Minibinder design against an Actinokineospora PAS fold-4 protein

The target was a PAS fold-4 domain-containing protein from Actinokineospora.

Target sequence, possibly a single domain: MTGFSGGGVLEALTCFEQATVVLALCDGPDLVVRTVNAAGRAALGDDLVGGPLPVEGHAEGVAGVLAGADEYRAEGVRVGAATVDAVFRPVRNRDGGVTGVTFEGRLRG

Starting binder sequence: SADDLPKIEAAFKLVFRVQKRHLRKNPKLTVKQLKAKKKKFIKGFKLFVKLAKEDAKEAPPELDDDYEELIENVKELFDDLLEVLEAEIRKRS

Computed backbone of the complex, before any changes:
């Protein structure tokens, strides 16, 4: 899986890297960032991978996604120093269990 | 591993969902820009298929069906993205 490990595959897709919204793939209930695009690194710092996505609040909505809800949307979500309109969606393994989330954040400013 | 394949599929779902919205809701994209995006999307998909097939050769043979399913599912997402892209090119031509 060397060419397929998280960040490598996503970075080979130039549309992920160059999207104008913040995109991230996060593992587990602690939202450990596996990969993040250029917009995310510019807005949130370039040392996010390996640490938790720094979302303030919204724990109930995110927990809903981790428990199997199809999405959680919220406006004005504080993520580190940025404020975004956010969408969280589940990443499901083959058994249907939720193993993480995808994050999409449109910057307000 | 087998757990990585669903994560890769989820990443493609995320990226293509964002791209479809961008294509539909951004009237400033010119036909020239849309054609350039089409070329990049095709190149990206071909690279994905190549890498997936190379990875499948090194993976346990029990996962062959999982790799085929991944490639098929991503192709469906990609074909849908191309359909949106072609429709936007037609609208602005």

Every structure and outcome described here was predicted by a model, and none was measured.

1. L47M and F48Y, both in helix 2 of the binder, left predicted affinity about unchanged. L47 had no consistent partner, and M47 only grazed target A12. At position 48, phenylalanine lay against target F4, whereas tyrosine lay against target V9, so one nonpolar contact may simply have been traded for another. The starting sequence remained the baseline.

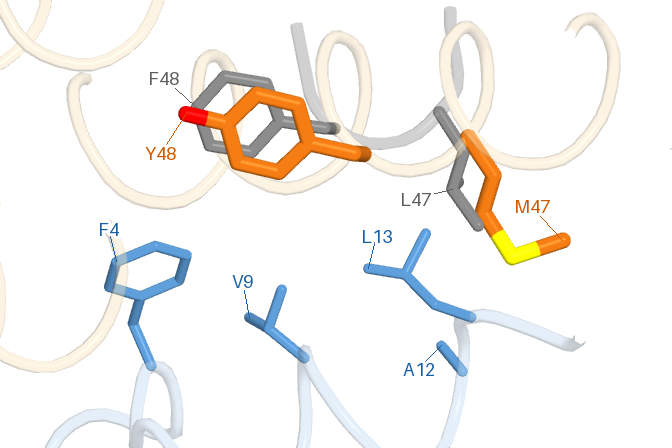
F48Y and L47M near target F4, V9, A12 and L13, with old side chains in gray, new ones in orange and target residues in blue. Each close-up shows one of several predicted models, with close polar atoms joined by dashes; the text goes by what most predictions agree on, which may be fewer bonds.

2. F12D in helix 1, with F48H and A52P in helix 2, was predicted to weaken binding greatly. In the baseline, F12 rested on target V9 and L13, while F48 and A52 met target F4. The new binder could not be placed reliably. A charge facing nonpolar residues, a more polar ring and a helix-breaking proline were all plausible causes.

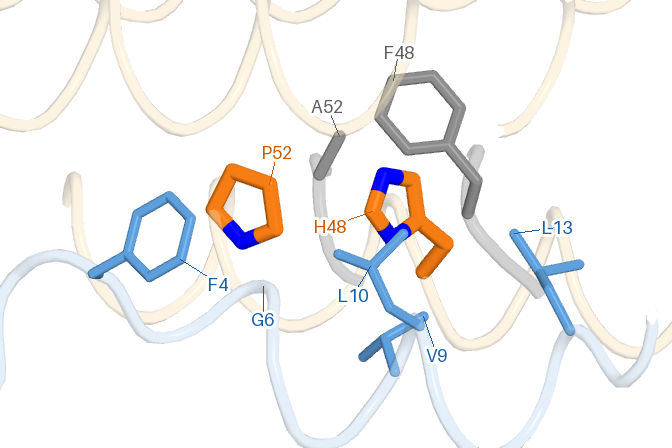
F48H and A52P beside target F4, V9, L10 and L13.

3. The design with A11I in helix 1 and F48Y in helix 2 was superior by the score. A11 had touched target L10, and the larger I11 reached target L25. Position 48 again moved from target F4 to V9. Binder K7 gained contact with target L25, and binder V18 lost target E104. Since F48Y had been part of a neutral pair in design 1, extra nonpolar bulk at position 11 was the likelier cause, though it was not tested alone. Both replacements entered the baseline.

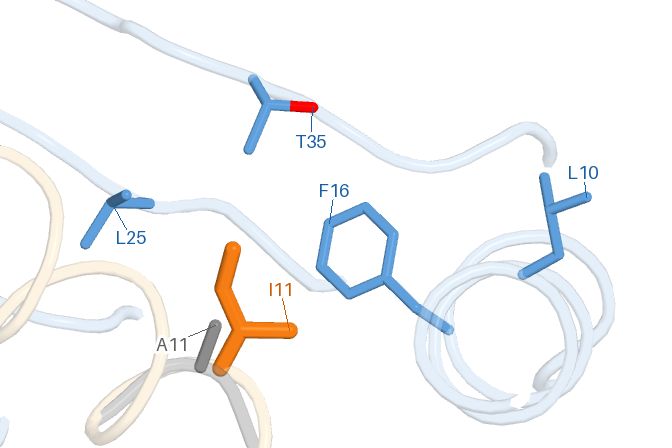
A11I among target L10, F16, L25 and T35.

4. L51M in helix 2 and E69F in helix 3 were together predicted to be harmless, without benefit. Methionine sat against target S5 as leucine had. F69 leaned on target R94, where E69 had formed a salt bridge. Elsewhere, binder K7 picked up target M1, and binder D4 lost its salt bridge to target R34. Gains and losses may have cancelled, and neither replacement was kept.

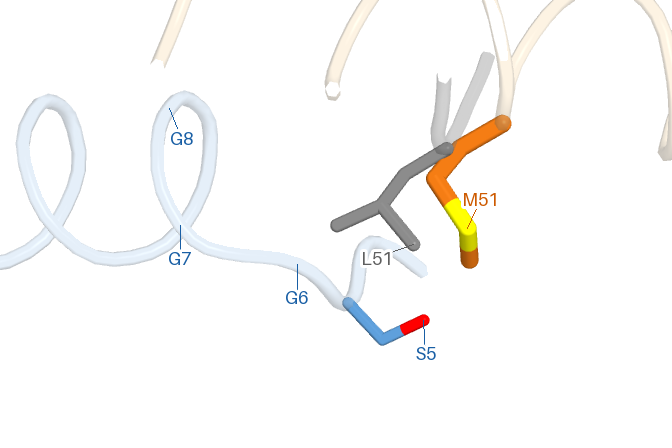
L51M next to target S5, G6, G7 and G8.

5. With D55T in helix 2 and D65N in helix 3, predicted affinity stayed about level. D55 had brushed target G3 and F4, while T55 made no lasting contact. Position 65 skimmed target R94 before and after. Both aspartates were marginal to the interface, which probably explained why their charges were dispensable. The baseline was unchanged.

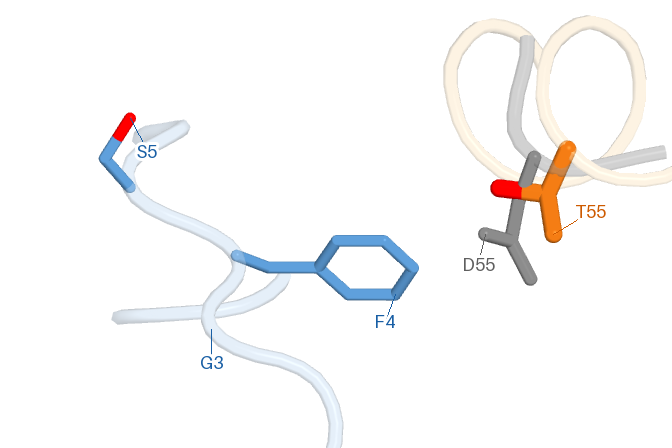
D55T alongside target G3, F4 and S5.

6. I11F in helix 1, with Y48F and D55E in helix 2, was predicted to strengthen binding. Where I11 had met target L25, the ring of F11 lay against target A12, L13 and F16, a nonpolar surface suited to an aromatic group. The restored F48 exchanged target V9 for F4 and L10. The longer E55 settled against target M1, G3 and F4, a stretch D55 had hardly reached, while binder K7 lost target L25. Fuller packing may have produced the gain, but the individual shares were unknown. All three replacements were carried forward.

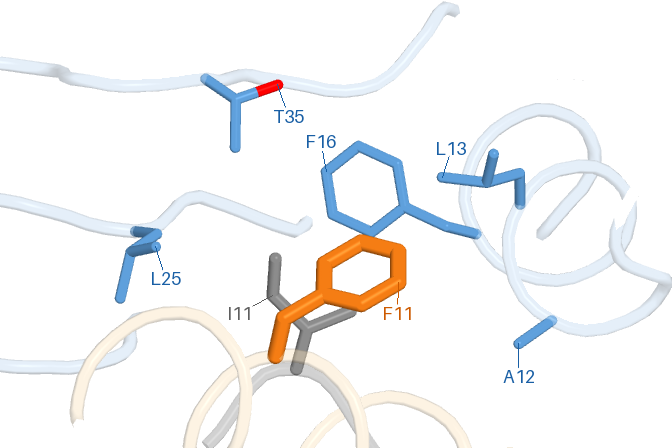
I11F with target A12, L13, F16, L25 and T35.

7. P6D and F11T, both in helix 1, decreased predicted affinity sharply. Position 6 stayed against target N93. The small, polar T11 touched only target M1, giving up the ring's contacts with target A12, L13 and F16. New contacts from binder K7 to target L25 and binder L14 to target F16 did not compensate, nor did a backbone hydrogen bond between binder G44 and target G8. Loss of the ring was a likely cause, although D6 may have contributed.

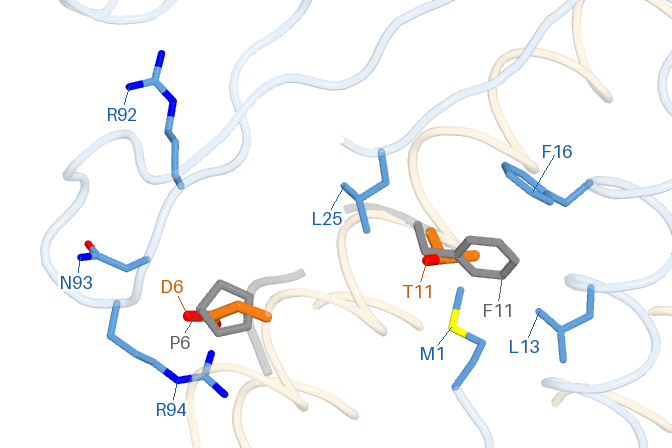
F11T and P6D with target M1, L13, F16, L25 and N93.

8. Predicted affinity increased with K13E in helix 1 and K40R in helix 2. Position 13 had no stable target contact in either form. K40 had rested against target E11, and R40 kept that contact while adding a salt bridge, perhaps because its broad guanidinium group reached the carboxylate more readily. An indirect effect of the charge reversal at position 13 could not be excluded. This design became the baseline.

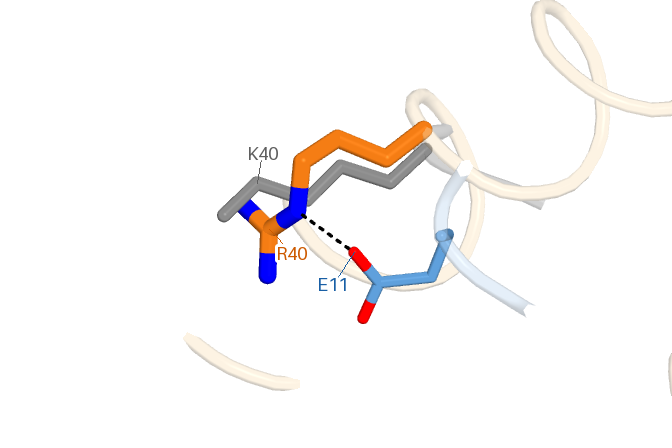
K40R beside target E11.

9. F11R in helix 1 and L51M in helix 2 gave a design far inferior by the score. F11 had been nestled among target M1, A12, L13 and F16, whereas L51 only brushed target G7. The model found no dependable arrangement for the new complex. As L51M had been tolerated in design 4, suspicion fell mainly on placing a charge in the nonpolar site around position 11.

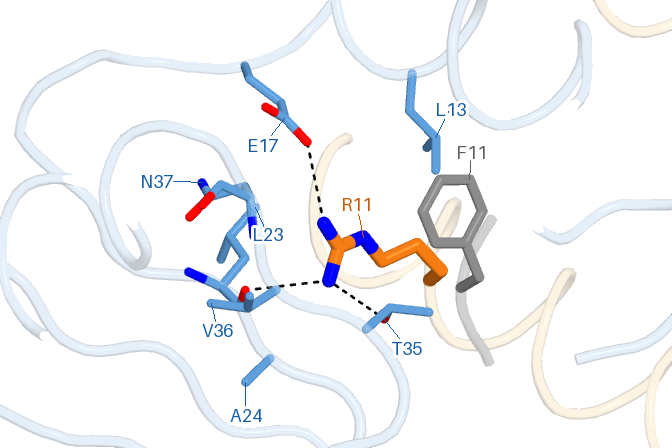
F11R near target L13, E17, L23, A24 and T35.

10. The helix 1 replacements I8F, A10R and F16W were predicted to be very harmful. F8 kept the contact I8 had with target F4 and added target S5, L10 and L25. A10 had fitted against target V91, but R10 only skimmed target R89, P90, V91 and T102. Binder position 16 shifted its glancing contact from target A12 to C15. Binder V15 gained target C15, while binder F11 lost target L13 and binder V18 lost target L23. The added bulk may have kept the helix from seating closely.

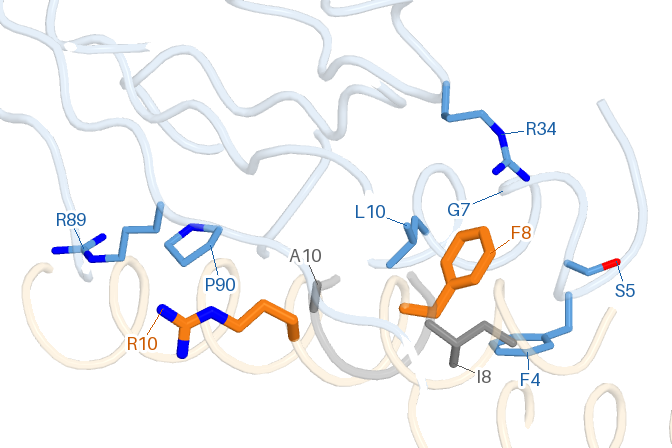
I8F and A10R with target F4, S5, L10, R89 and P90.

11. P6L and F11L in helix 1, with Q33E in helix 2, lowered predicted affinity. L6 retained target N93 and also reached target R94, and position 33 had no regular partner either way. L11 held target M1 and F16 and added T35, but lost target A12 and L13. Leucine may have filled this site less well than a ring, though the other replacements clouded that reading. The baseline stood.

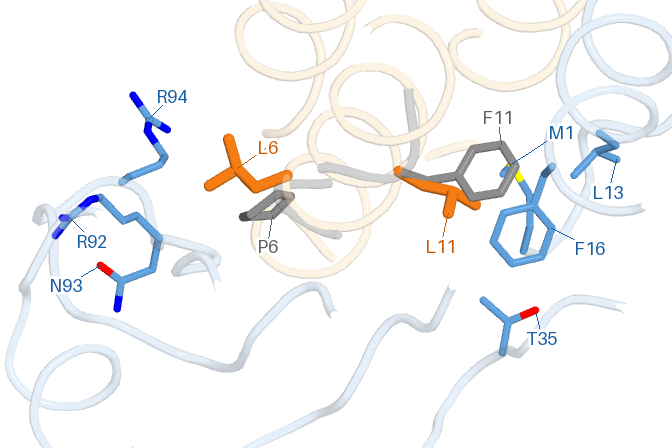
F11L and P6L near target M1, L13, F16, T35, N93 and R94.

12. A large decrease in predicted affinity followed A10V, R40L and D65F, in helices 1, 2 and 3 respectively. Previously, A10 had sat on target V91, R40 had paired with target E11, and D65 had grazed target R94. The new placement was too uncertain to interpret. Leucine could not form a salt bridge, and a branched valine may have crowded position 10, but neither explanation was isolated.

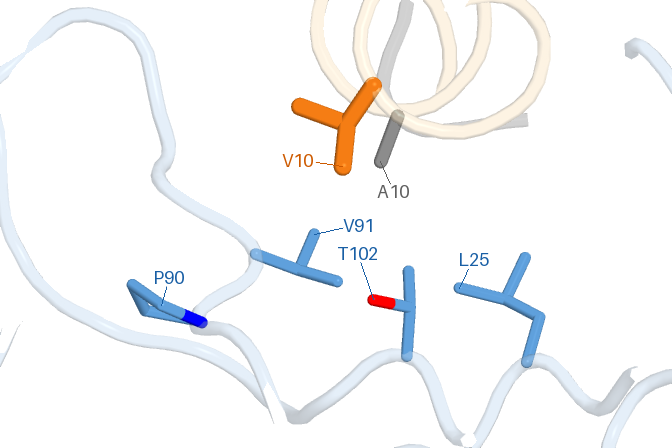
A10V among target L25, P90, V91 and T102.

13. F11K in helix 1 and L47P in helix 2 were predicted to weaken binding severely. K11 still lay along target L13 and F16 but lacked the ring's contacts with target M1 and A12. Position 47 moved its faint contact from target G7 to G8, and binder R17 gained a salt bridge to target E104. A charge in nonpolar surroundings, a proline within a helix, or both could have outweighed that gain.

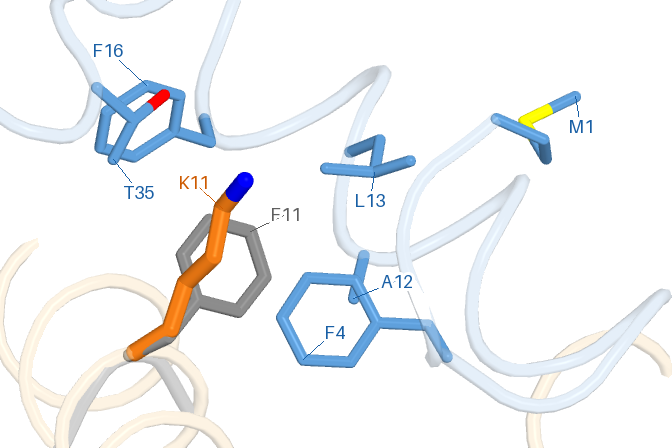
F11K with target M1, A12, L13 and F16.

14. With L14I in helix 1 and D65E in helix 3, the design was greatly inferior by the score. L14 had spanned target L23 and T102, while I14 reached only L23. E65 turned a slight touch on target R94 into close contact and a salt bridge. Isoleucine branches nearer the backbone and may have fitted the target's strands less well, but the contacts did not fully explain so large a drop.

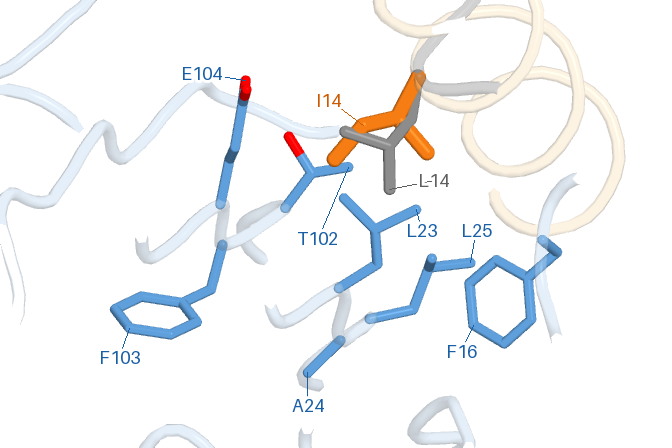
L14I near target F16, L23, L25, T102 and E104.

15. R17Q in helix 1 and R40N in helix 2 were predicted to be strongly harmful. R17 had lain against target R89 despite their like charges, and R40 had formed a salt bridge with target E11. No trustworthy binding geometry emerged for the new design. Any relief of repulsion was apparently worth less than what the arginines had supplied.

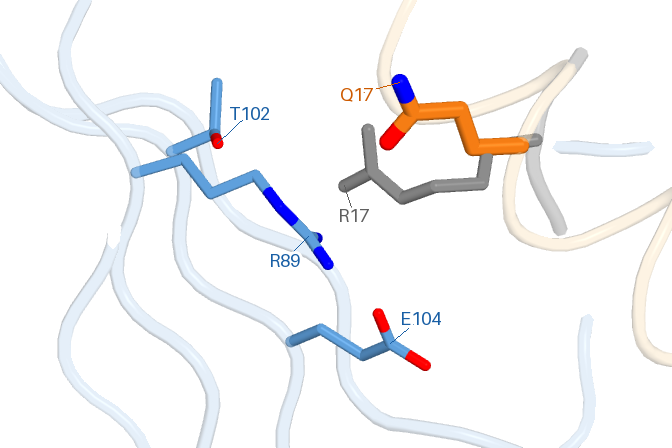
R17Q beside target R89, T102 and E104.

16. Predicted affinity fell steeply with L47W and F48L in helix 2. L47 had scarcely reached target G7, whereas W47 pressed against target S5 and hydrogen bonded to it. F48 had no persistent contact in this baseline, and L48 met target V9. The binder also shifted: its L14 reached target F16, its V18 reached target C15 and its R17 paired with target E104, while its I8 left target F4. The new contacts may have come at the cost of a better overall fit.

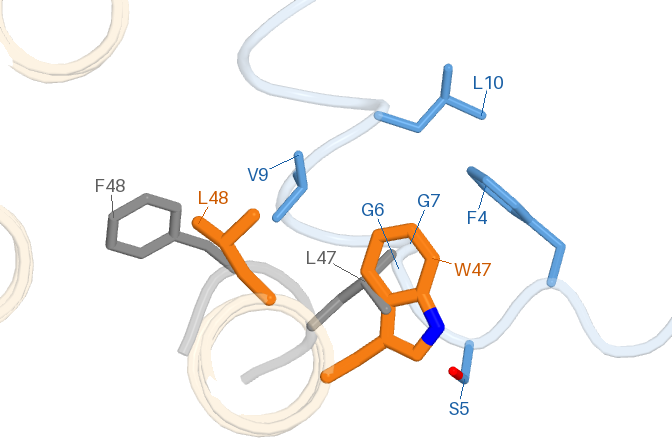
L47W and F48L alongside target F4, S5, G7 and V9.

17. P6L in helix 1 and F41W in helix 2 were predicted to be helpful. Leucine touched target N93 as proline had. F41 had rested on target E11 and C15, and the larger W41 lay against target F16 instead. Binder K7 gained target T99, and binder E55 formed a hydrogen bond to the backbone of target V9. Aromatic packing or a more regular helix 1 could have accounted for the gain. Both replacements joined the baseline.

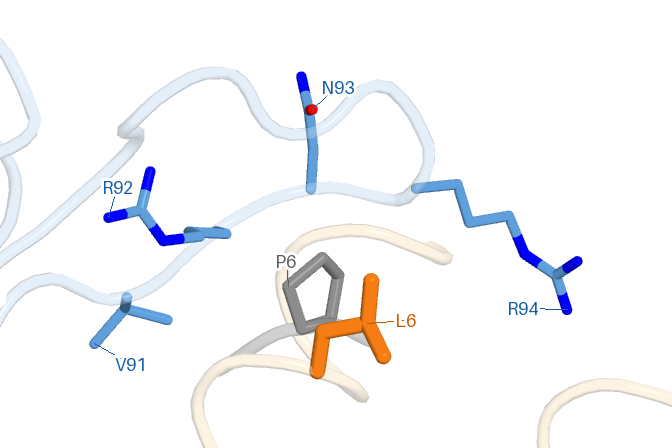
P6L next to target V91, R92, N93 and R94.

18. D4A and L6I, both in helix 1, were predicted to weaken binding. D4 had touched target F4 and formed a salt bridge with target R34, and alanine did neither. I6 stayed against target N93. The binder moved, bringing its F11 onto target A12 and F16 and its F12 onto target A12. Its K7 drew away from the like-charged target R34 but also lost target V91 and T99. D4 may have helped hold this end of the helix in place, although L6I could have mattered too. Neither replacement was kept.

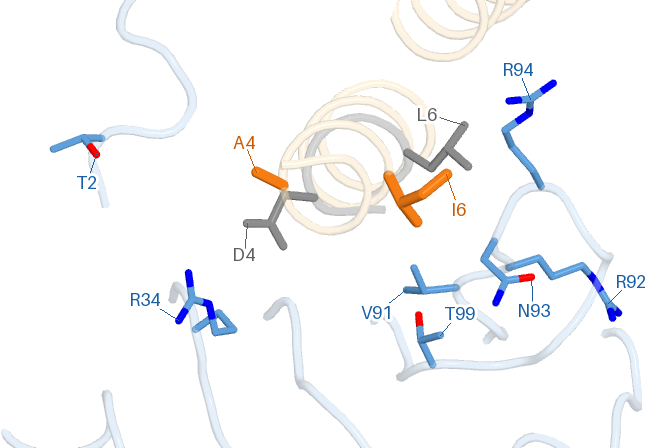
L6I and D4A with target R34, V91, N93 and T99.

Design 17 was the best overall, far superior to the start by the score and with a confidently predicted interface. It differed from the start by P6L, A11F, K13E, K40R, F41W and D55E.

Final binder sequence: SADDLLKIEAFFELVFRVQKRHLRKNPKLTVKQLKAKKKRWIKGFKLFVKLAKEEAKEAPPELDDDYEELIENVKELFDDLLEVLEAEIRKRS

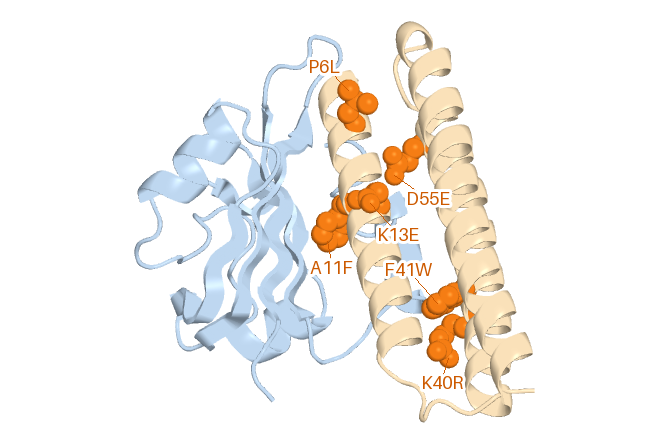
The whole final complex, with the target in pale blue, the binder in pale orange and side chains that differ from the start as orange spheres.

The predictions favored a binder whose helix 1 presented a nonpolar face, formed by I8, A10, F11, F12, L14, V15 and V18. The evidence was strongest at position 11, where designs with phenylalanine fared best and those with leucine, threonine, lysine or arginine fell behind, always alongside other replacements. In the final model, that ring lay against target L13, L23, A24, L25 and T35. More tentatively, position 10 called for a small side chain against target V91, and position 14 for leucine against target L23 and T102.

On helix 2, the favored design placed tryptophan at 41 against target F16, and phenylalanine at 48 and glutamate at 55 against target V9. It also kept arginine at 40, although this ended up against target C15 without its earlier salt bridge. Complementary charges bordered the nonpolar face: binder D4, K7 and R21 paired with target R34, D27 and E104 respectively, and binder D66 and E69 with target R94.

The predictions disfavored designs that put polar or charged groups at binder positions 11 or 12, bulk at 10, or proline within helix 2, as well as those that removed D4 or R40. Added peripheral contacts did not rescue predicted affinity when helix 1 lost its central packing.